Redesigning a small binder against an acyl carrier protein

The target was an acyl carrier protein from Pseudoalteromonas, possibly one domain of a longer chain. Proteins of this family carry growing acyl chains during fatty acid synthesis. Its sequence, as modelled, was:
Target: MLDSTFENVSTKLCQFIAQSYLDDEEQILPNTPIIKLNILDSASIFDVVEFIHREFSVRLPVLEIHPDNFNSVQVLSELVYRQFSKEVEQ

The binder was a minibinder of 84 residues. Its starting sequence was:
Starting binder: PNLYEELKDFTLEDLKKVFEEYLKIVEENANDEKIVNEVLDDFAELATIFLLKIEGKNWPEEISLFVKMIKEIRRRVKEARAAQ

Backbone model:
Amino acid sequence: MLDSTFENVSTKLCQFIAQSYLDDEEQILPNTPIIKLNILDSASIFDVVEFIHREFSVRLPVLEIHPDNFNSVQVLSELVYRQFSKEVEQ
Amino acid sequence: PNLYEELKDFTLEDLKKVFEEYLKIVEENANDEKIVNEVLDDFAELATIFLLKIEGKNWPEEISLFVKMIKEIRRRVKEARAAQ
Repeated sequence: MLDSTFENVSTKLCQFIAQSYLDDEEQILPNTPIIKLNILDSASIFDVVEFIHREFSVRLPVLEIHPDNFNSVQVLSELVYRQFSKEVEQ
Repeated sequence: PNLYEELKDFTLEDLKKVFEEYLKIVEENANDEKIVNEVLDDFAELATIFLLKIEGKNWPEEISLFVKMIKEIRRRVKEARAAQ
């Protein structure tokens, strides 16, 4: 349950981003530089934020909603995982 | 004063008015990628400021609305290009 939660977050984020913004069943890896490769931009980040809330019941803090936290699925998964650890009352 | 304080009276109705203006701009300039990208970036910034203003009270509904608005801007660009 513990480590599998992080892997589940990472796997589902890779799948969502690839399915939403790439062609032909292309895939990304957790270390794929999705901002640098222009797979995500400022506006598409909101799609990802909505997915995270829908899929994981996590509300990212508004101040964390910026491109630096979306550089890769690895970075984004770490942010999501920290929200589980902090409780939701923030 | 920072931008958040200057926009503290900015309402959802104000955001909807800006959205309608941005739809018109992208319909008129659909083939100009610089203009389209500027509209999307500006709208994303306004949406973020609005989220900070409400301090998360209606977070899920506002995020969903912003996603729908962004998708509609992109759809209007695609539609306008197809009509060329």

The site on the target was mostly apolar with a charged rim. A43, F46, V49, V62 and L63 offered greasy surface from the helices, while D41, D47 and E50 brought negative charge. The loop residues R59, L60 and I65 completed it. The starting binder met this surface with its second and third helices and the loop between them. From helix 2, L40 and A44 sat against the target's A43, A47 against F46, and L51 and L52 against V62. From helix 3, I63, V67 and I70 all touched F46, and R74 paired with D41 in a salt bridge. In the binder's loop, W59 covered V49, H53 and R59.

Structures and effects alike were computed from models of the complex; nothing was measured at the bench. Each candidate was compared with the best design so far, which I will call the parent.

1. The first candidate carried L40W/V67Y, and it scored far below the parent. In the parent, the binder's L40 lay against the target's A43, and V67 touched F46, D47 and E50. With both aromatics in place, the model no longer placed the binder reliably, so the new contacts could not be read. Both mutations added a great deal of bulk, which probably did not fit, though the pair could not be separated. The starting design remained the parent.

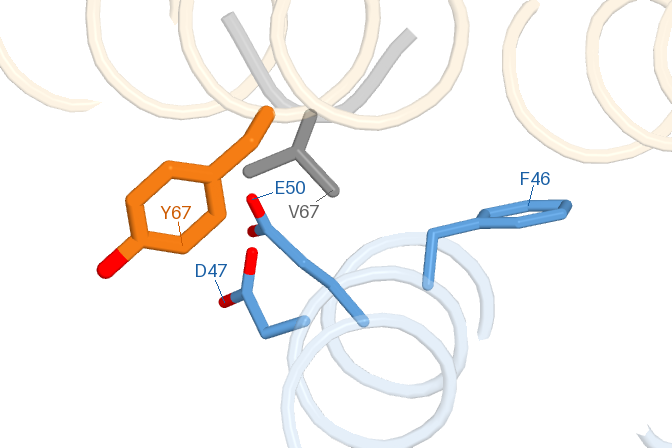
The V67Y mutation in close-up, with the old side chain gray, the new one orange and the target's F46, D47 and E50 blue. These views use one predicted model apiece and draw its polar contacts as dashes; the text follows the consensus of the predictions, so the two can differ.

2. Next came L52A/S64R, which was predicted to impair binding. The binder's L52, on helix 2, had been packed against the target's V62 and L63, while S64, on helix 3, had only a marginal contact with E50. Again the modelled placement was too uncertain to show what replaced them. Cutting leucine down to alanine removes apolar surface, and that may have cost packing at V62 and L63. The arginine's share stayed unknown, and the parent did not change.

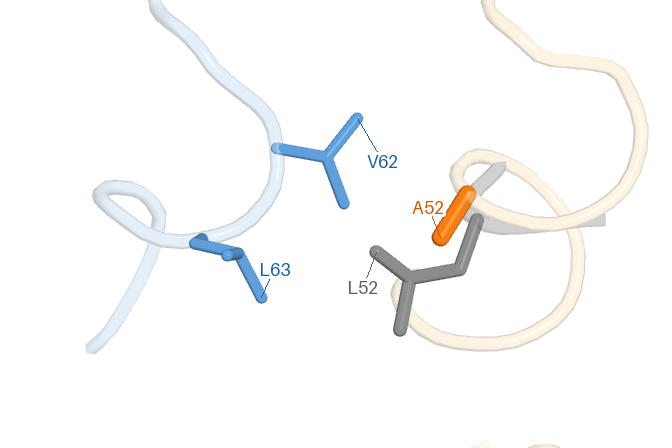
The L52A mutation in close-up, with the target's V62 and L63.

3. T48Q was tried alone, and its score was level with the parent's. T48, on helix 2, had made only slight contact with the target's F46. The glutamine's side chain reached the backbone of I65 with a hydrogen bond, but elsewhere the binder's W59 lost its own hydrogen bond to the backbone of L60. One polar contact gained for one lost may be why the balance held. The mutation was not carried forward.

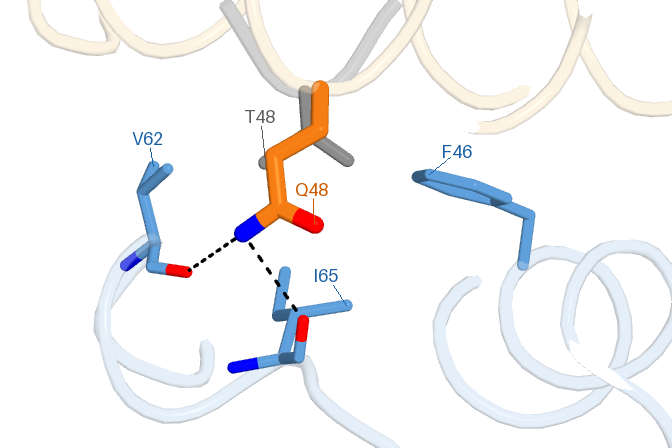
The T48Q mutation in close-up, with the target's F46, V62 and I65.

4. The candidate with T48I/W59Y scored above the parent. Where T48 had hardly met the target, I48 now packed against F46 and I65. In the loop, Y59 kept the contacts with V49 and R59 and the side-chain hydrogen bond to the backbone of L60, but gave up H53. An apolar side chain suits the apolar pair F46 and I65, a likely source of some of the gain, although the two mutations arrived together. Both were carried forward in the new parent.

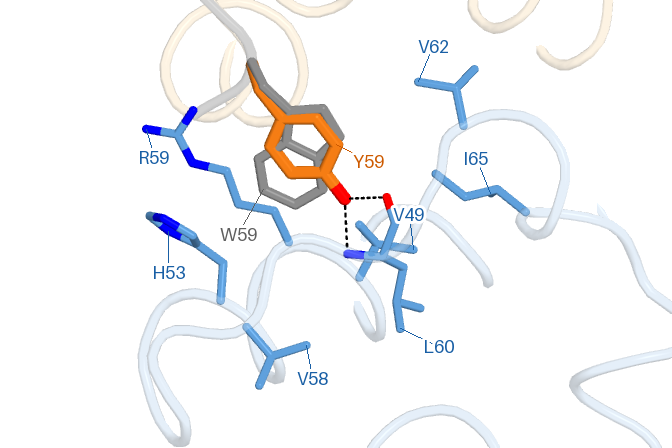
The W59Y mutation in close-up, with the target's V49, H53, V58, R59, L60, V62 and I65.

5. L40E/L52F/Y59F followed, and the modelled interface deteriorated badly. The parent had L40 on the target's A43, L52 on V62 and L63, and Y59 on V49 and R59 with its hydrogen bond to the backbone of L60. No dependable placement came out of the model, so the fate of these contacts was unclear. Phenylalanine lacks the hydroxyl that tyrosine used for that hydrogen bond, and glutamate put a charge where leucine had met alanine; either could have hurt. The parent stayed as it was.

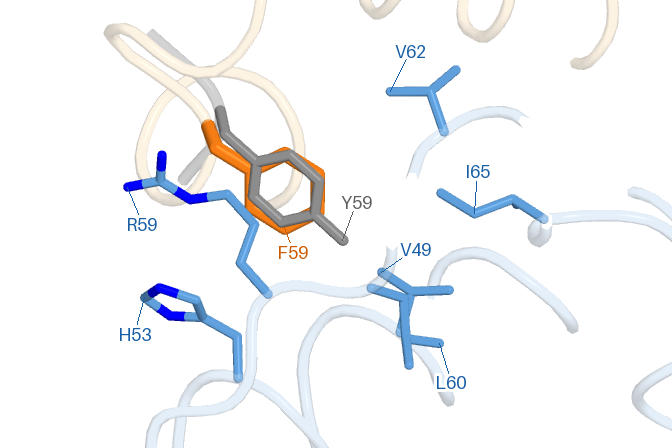
The Y59F mutation in close-up, with the target's V49, H53, R59, L60, V62 and I65.

6. With Y59W/I63M, predicted binding was weaker than the parent's. The tryptophan regained the target's H53 and kept V49 and R59, but the hydrogen bond to the backbone of L60 was gone. On helix 3, M63 still touched F46 and V49 but no longer E50. The lost hydrogen bond may have outweighed the extra contact with H53, though the methionine could also have contributed. Neither mutation was kept.

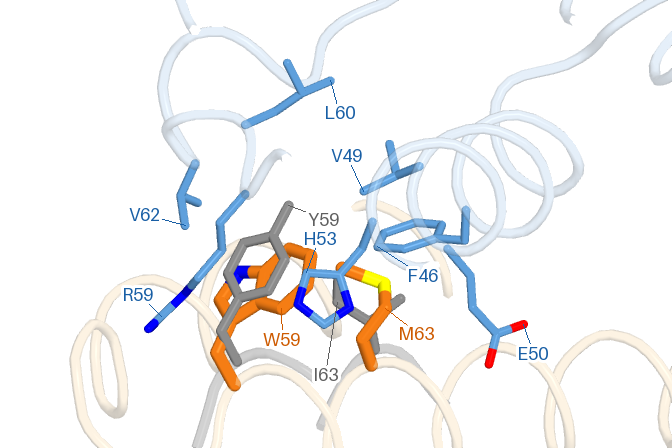
The Y59W and I63M mutations in close-up, with the target's F46, V49, E50, H53, R59, L60 and V62.

7. V67I, a single mutation on helix 3, scored below the parent. V67 had touched the target's F46, D47 and E50; I67 held on to F46 and E50 but lost D47. Isoleucine is only one carbon larger than valine, yet the added size seems to have been unwelcome here. Valine stayed in the parent.

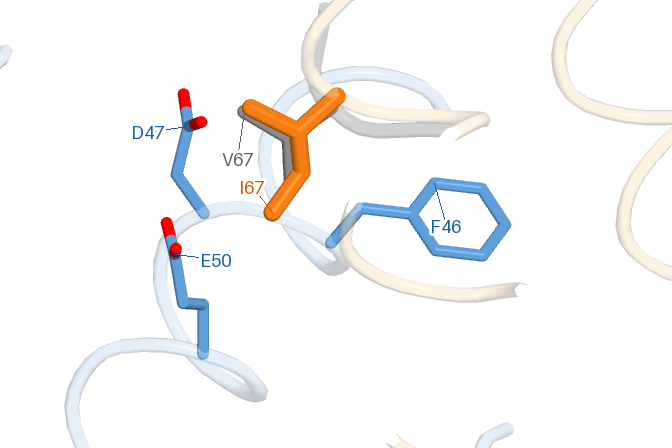
The V67I mutation in close-up, with the target's F46, D47 and E50.

8. L46Y was the next candidate, and it was predicted to improve binding. This residue sits on helix 2, and neither the leucine nor the tyrosine had a lasting contact with the target. The interface contacts therefore do not explain the gain. An effect within the binder itself is possible, but the model gave no direct evidence of one. Y46 joined I48 and Y59 in the new parent.

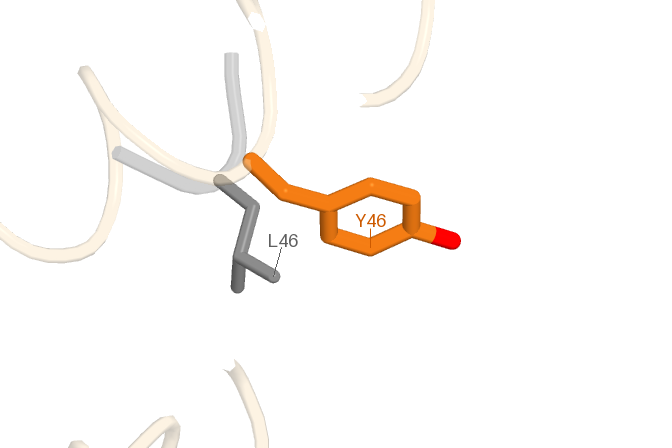
The L46Y mutation in close-up, with no target residue near enough to be drawn.

9. Y59W now came by itself, and it scored far below the parent. In this parent, Y59 packed on the target's V49, R59, L60, V62 and I65 and hydrogen-bonded to the backbone of L60. W59 kept V49 and R59 and added H53, but lost the rest, and the binder's S64 also lost its hydrogen bond to E50. A larger aromatic ring did not make up for the lost polar contact, which is a plausible reason for the drop. Tyrosine remained at this position.

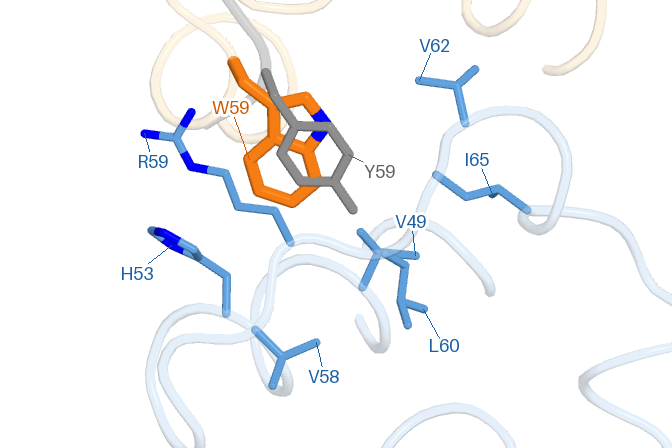
The Y59W mutation alone in close-up, with the target's V49, H53, V58, R59, L60, V62 and I65.

10. For the candidate with L40N/A44F, the modelled interface deteriorated. N40 still touched the target's A43. F44 kept S42 and spread onto I45, F46, I65 and P67, and the binder's R74 gained a salt bridge with D47. Against that, Y59 lost L60 and V62. The added contacts clearly did not bring a better score; one possible reason is that polar asparagine suits A43 less well than leucine does. The two mutations were not separated, and the parent was unchanged.

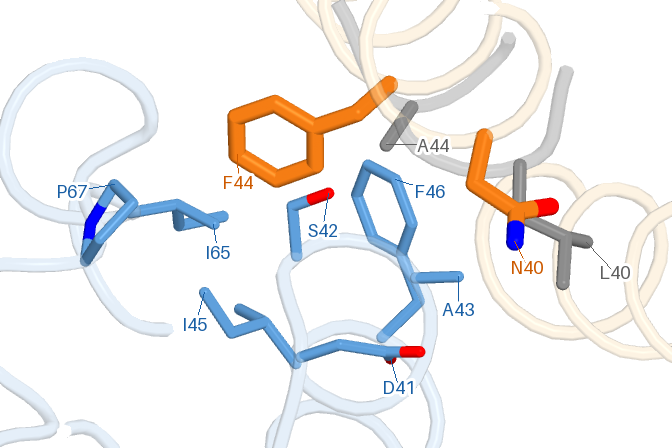
The A44F and L40N mutations in close-up, with the target's D41, S42, A43, I45, F46, I65 and P67.

11. I63F/R74A came next, and predicted binding was far weaker. In the parent, I63 packed on the target's F46, V49 and E50, and R74 formed the salt bridge with D41. The model could not settle on a placement for this candidate, so no new contacts can be described. Alanine has no charge with which to pair with D41, a likely part of the loss, but the bulkier phenylalanine may have contributed too. Both original residues stayed.

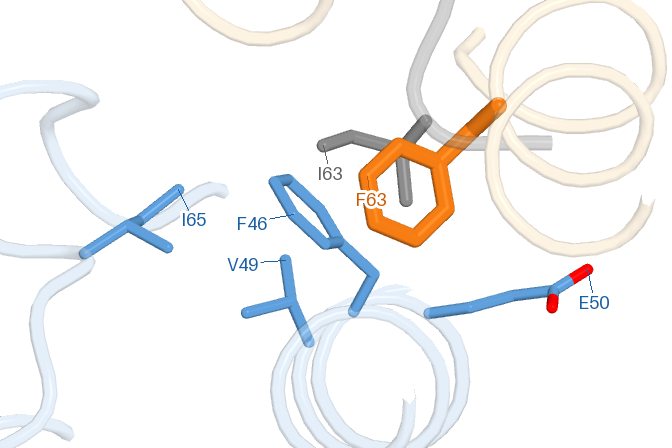
The I63F mutation in close-up, with the target's F46, V49, E50 and I65.

12. E62D made no real difference to the score. Residue 62 lies on helix 3 and had no stable contact with the target in either form. The model did show the binder's Y59 losing V49, L60 and V62, so the unchanged score is not explained by the contacts. The mutation itself was mild, since aspartate keeps the negative charge on a shorter side chain. The parent kept its glutamate.

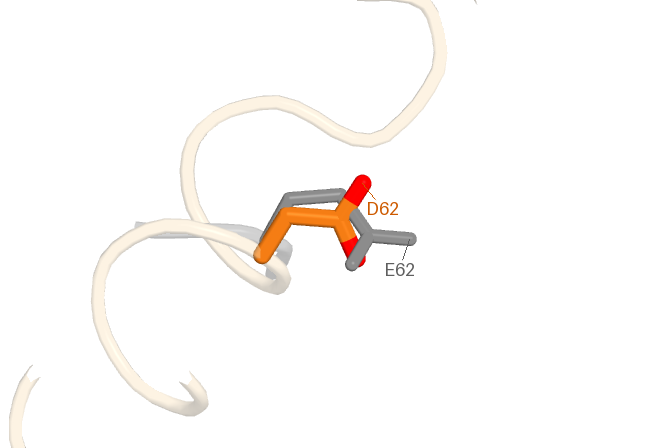
The E62D mutation in close-up, with no target residue near enough to be drawn.

13. Three mutations came together in I49V/E55G/F66I, and this candidate scored above the parent. Residues 49 and 55 had no stable target contact before or after, while I66 packed on the target's F46 just as F66 had. Around them the interface shifted. I48 gained V62, and the loop residue N58 took up R59 and a side-chain hydrogen bond to the backbone of L60. Y59 gave up that same hydrogen bond, along with V49 and R59. The extra apolar contact at V62 may have helped, but no single mutation can take the credit. All three were carried into the new parent.

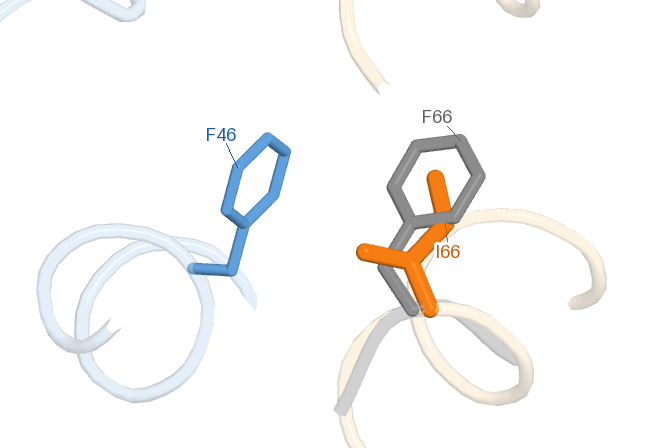
The F66I mutation in close-up, with the target's F46.

14. R74Y, on its own, scored far below the parent. The arginine's salt bridge with the target's D41 was replaced by a hydrogen bond from tyrosine to the same residue. Elsewhere the binder's D41 gained a hydrogen bond to S42, and Y59 returned to R59 and the backbone of L60, while N58 lost both of those and I63 lost F46. A neutral tyrosine cannot match the charge pairing that arginine offers to aspartate, which probably explains much of the fall. R74 was retained.

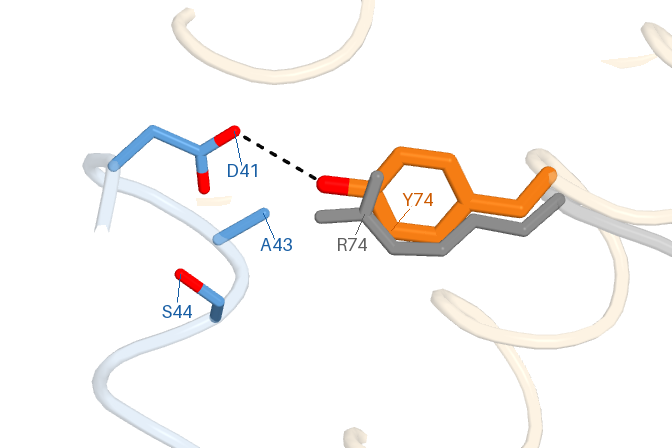
The R74Y mutation in close-up, with the target's D41, A43 and S44.

15. P1S/A30G left the score essentially where it was. Residue 1 is at the start of the chain and residue 30 is in a loop, and neither touched the target before or after. With no contact changed, a flat result is what one would expect. The parent went on without them.

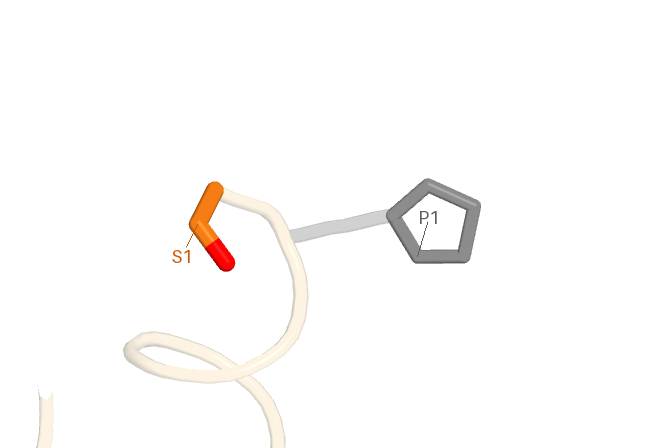
The P1S mutation in close-up, with the old binder laid onto the new pose and no target residue near enough to be drawn.

16. I48Y/V67M was predicted to impair binding severely. The isoleucine had packed on the target's F46, V62 and I65. Y48 kept only I65, adding a side-chain hydrogen bond to its backbone, while M67 held the valine's contacts with F46, D47 and E50. The binder's A44 gained A43, but L40 lost it, S64 lost its hydrogen bond to E50, and R74 lost its salt bridge with D41. The loss of that charge pair is a likely contributor, though the two mutations cannot be told apart. The parent was kept.

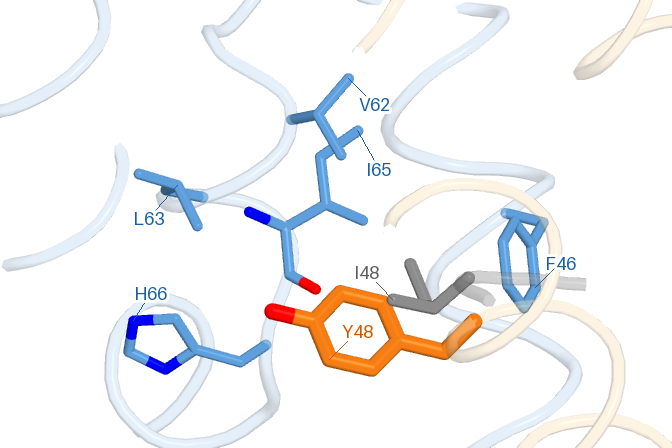
The I48Y mutation in close-up, with the target's F46, V62, L63, I65 and H66.

17. V67I was then tested in the current parent, and it scored far below it. As in the earlier background, I67 kept the target's F46 and E50 but lost D47. This time N58 also lost R59 and its hydrogen bond to the backbone of L60, and S64 lost its hydrogen bond to E50, while Y59 gained V49 and R59. The slightly larger side chain again seems to have suited the site less well. V67 stayed.

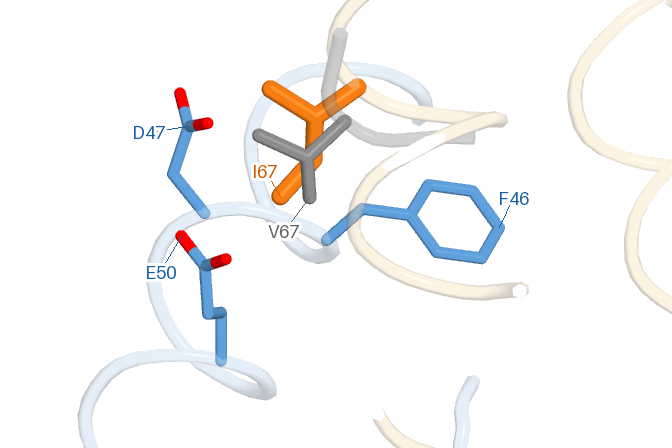
The V67I mutation in the later parent, in close-up, with the target's F46, D47 and E50.

18. I70K gave weaker predicted binding than the parent. I70 had packed on the target's A43 and F46. K70 kept A43 and formed a new salt bridge with D47, but lost F46, and the binder's I63 lost F46 as well. Apolar contact with the phenylalanine was probably worth more here than the added charge pair. The isoleucine remained.

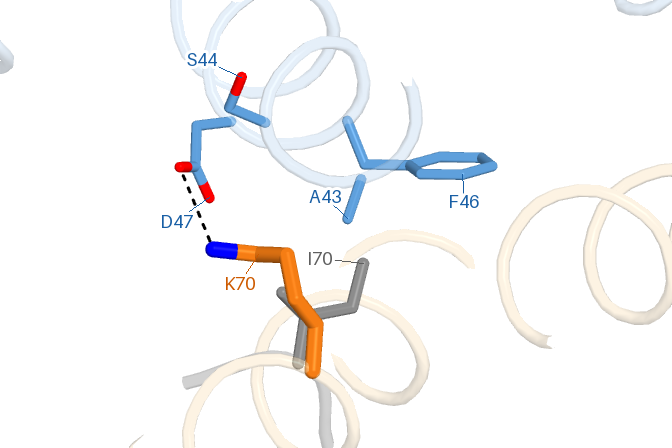
The I70K mutation in close-up, with the target's A43, S44, F46 and D47.

19. E33D, the last candidate, scored on a par with the parent. This helix 2 residue had no stable contact with the target, and the shorter aspartate found none either. Charge was preserved and the interface was untouched, which fits the lack of change. The mutation was not adopted.

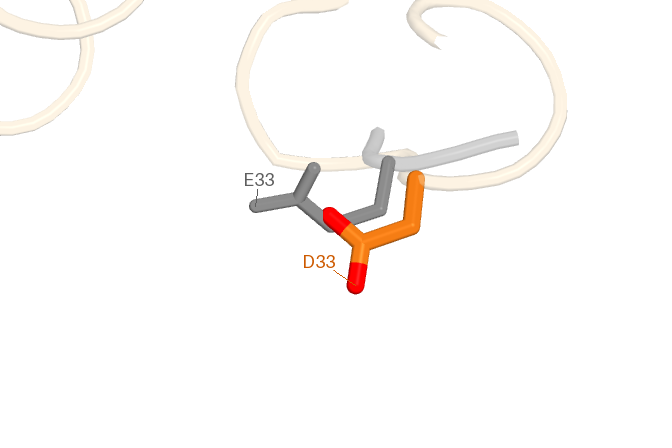
The E33D mutation in close-up, with no target residue near enough to be drawn.

The best design overall was therefore the parent set by candidate 13, carrying T48I, W59Y, L46Y, I49V, E55G and F66I. It scored far above the starting design, and its predicted interface was a confident one. Whether it binds in reality is unknown.
Final binder: PNLYEELKDFTLEDLKKVFEEYLKIVEENANDEKIVNEVLDDFAEYAIVFLLKIGGKNYPEEISLIVKMIKEIRRRVKEARAAQ

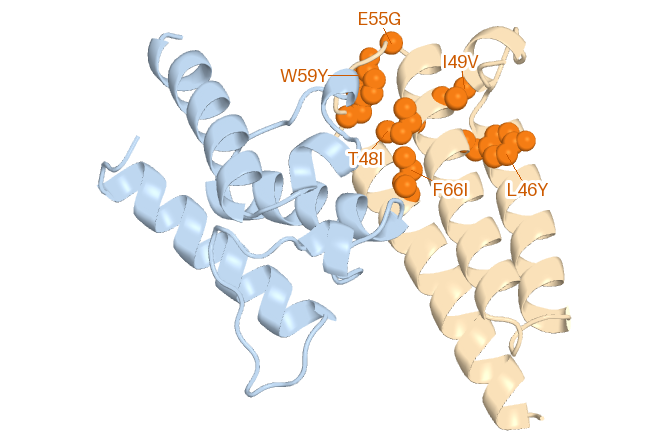
The whole final complex, with the target pale blue, the binder pale orange and the side chains that differ from the start shown as orange spheres.

What, then, did this target want from a binder? The predictions favored an apolar core around the target's F46, with a few well-placed polar contacts at its edge. On helix 3, V67 was the clearest case: isoleucine lowered the score in two backgrounds, and the larger tyrosine and methionine appeared only in pairs that did badly. I70 needed to stay apolar, since lysine lost F46 even while gaining a salt bridge. I66 kept its contact with F46, but its benefit was never separated from its two partners.

At the rim, R74 called for a positive charge facing the target's D41. Tyrosine alone was much worse, and alanine failed in company with I63F. In the loop, tyrosine at 59 was favored over tryptophan when tested alone, although in the final model it was N58 that bonded to the backbone of L60.

On helix 2, isoleucine at 48 looked well suited to F46, V62 and I65, with the caution that it arrived alongside W59Y. Leucines at 40 and 52, alanine at 44 and isoleucine at 63 are sensible to keep, but their replacements were tried only in combinations. L46Y helped without touching the target, so positions away from the interface can still matter. The things to avoid were extra bulk at V67, loss of charge at R74, and trading contact with F46 for a new polar one.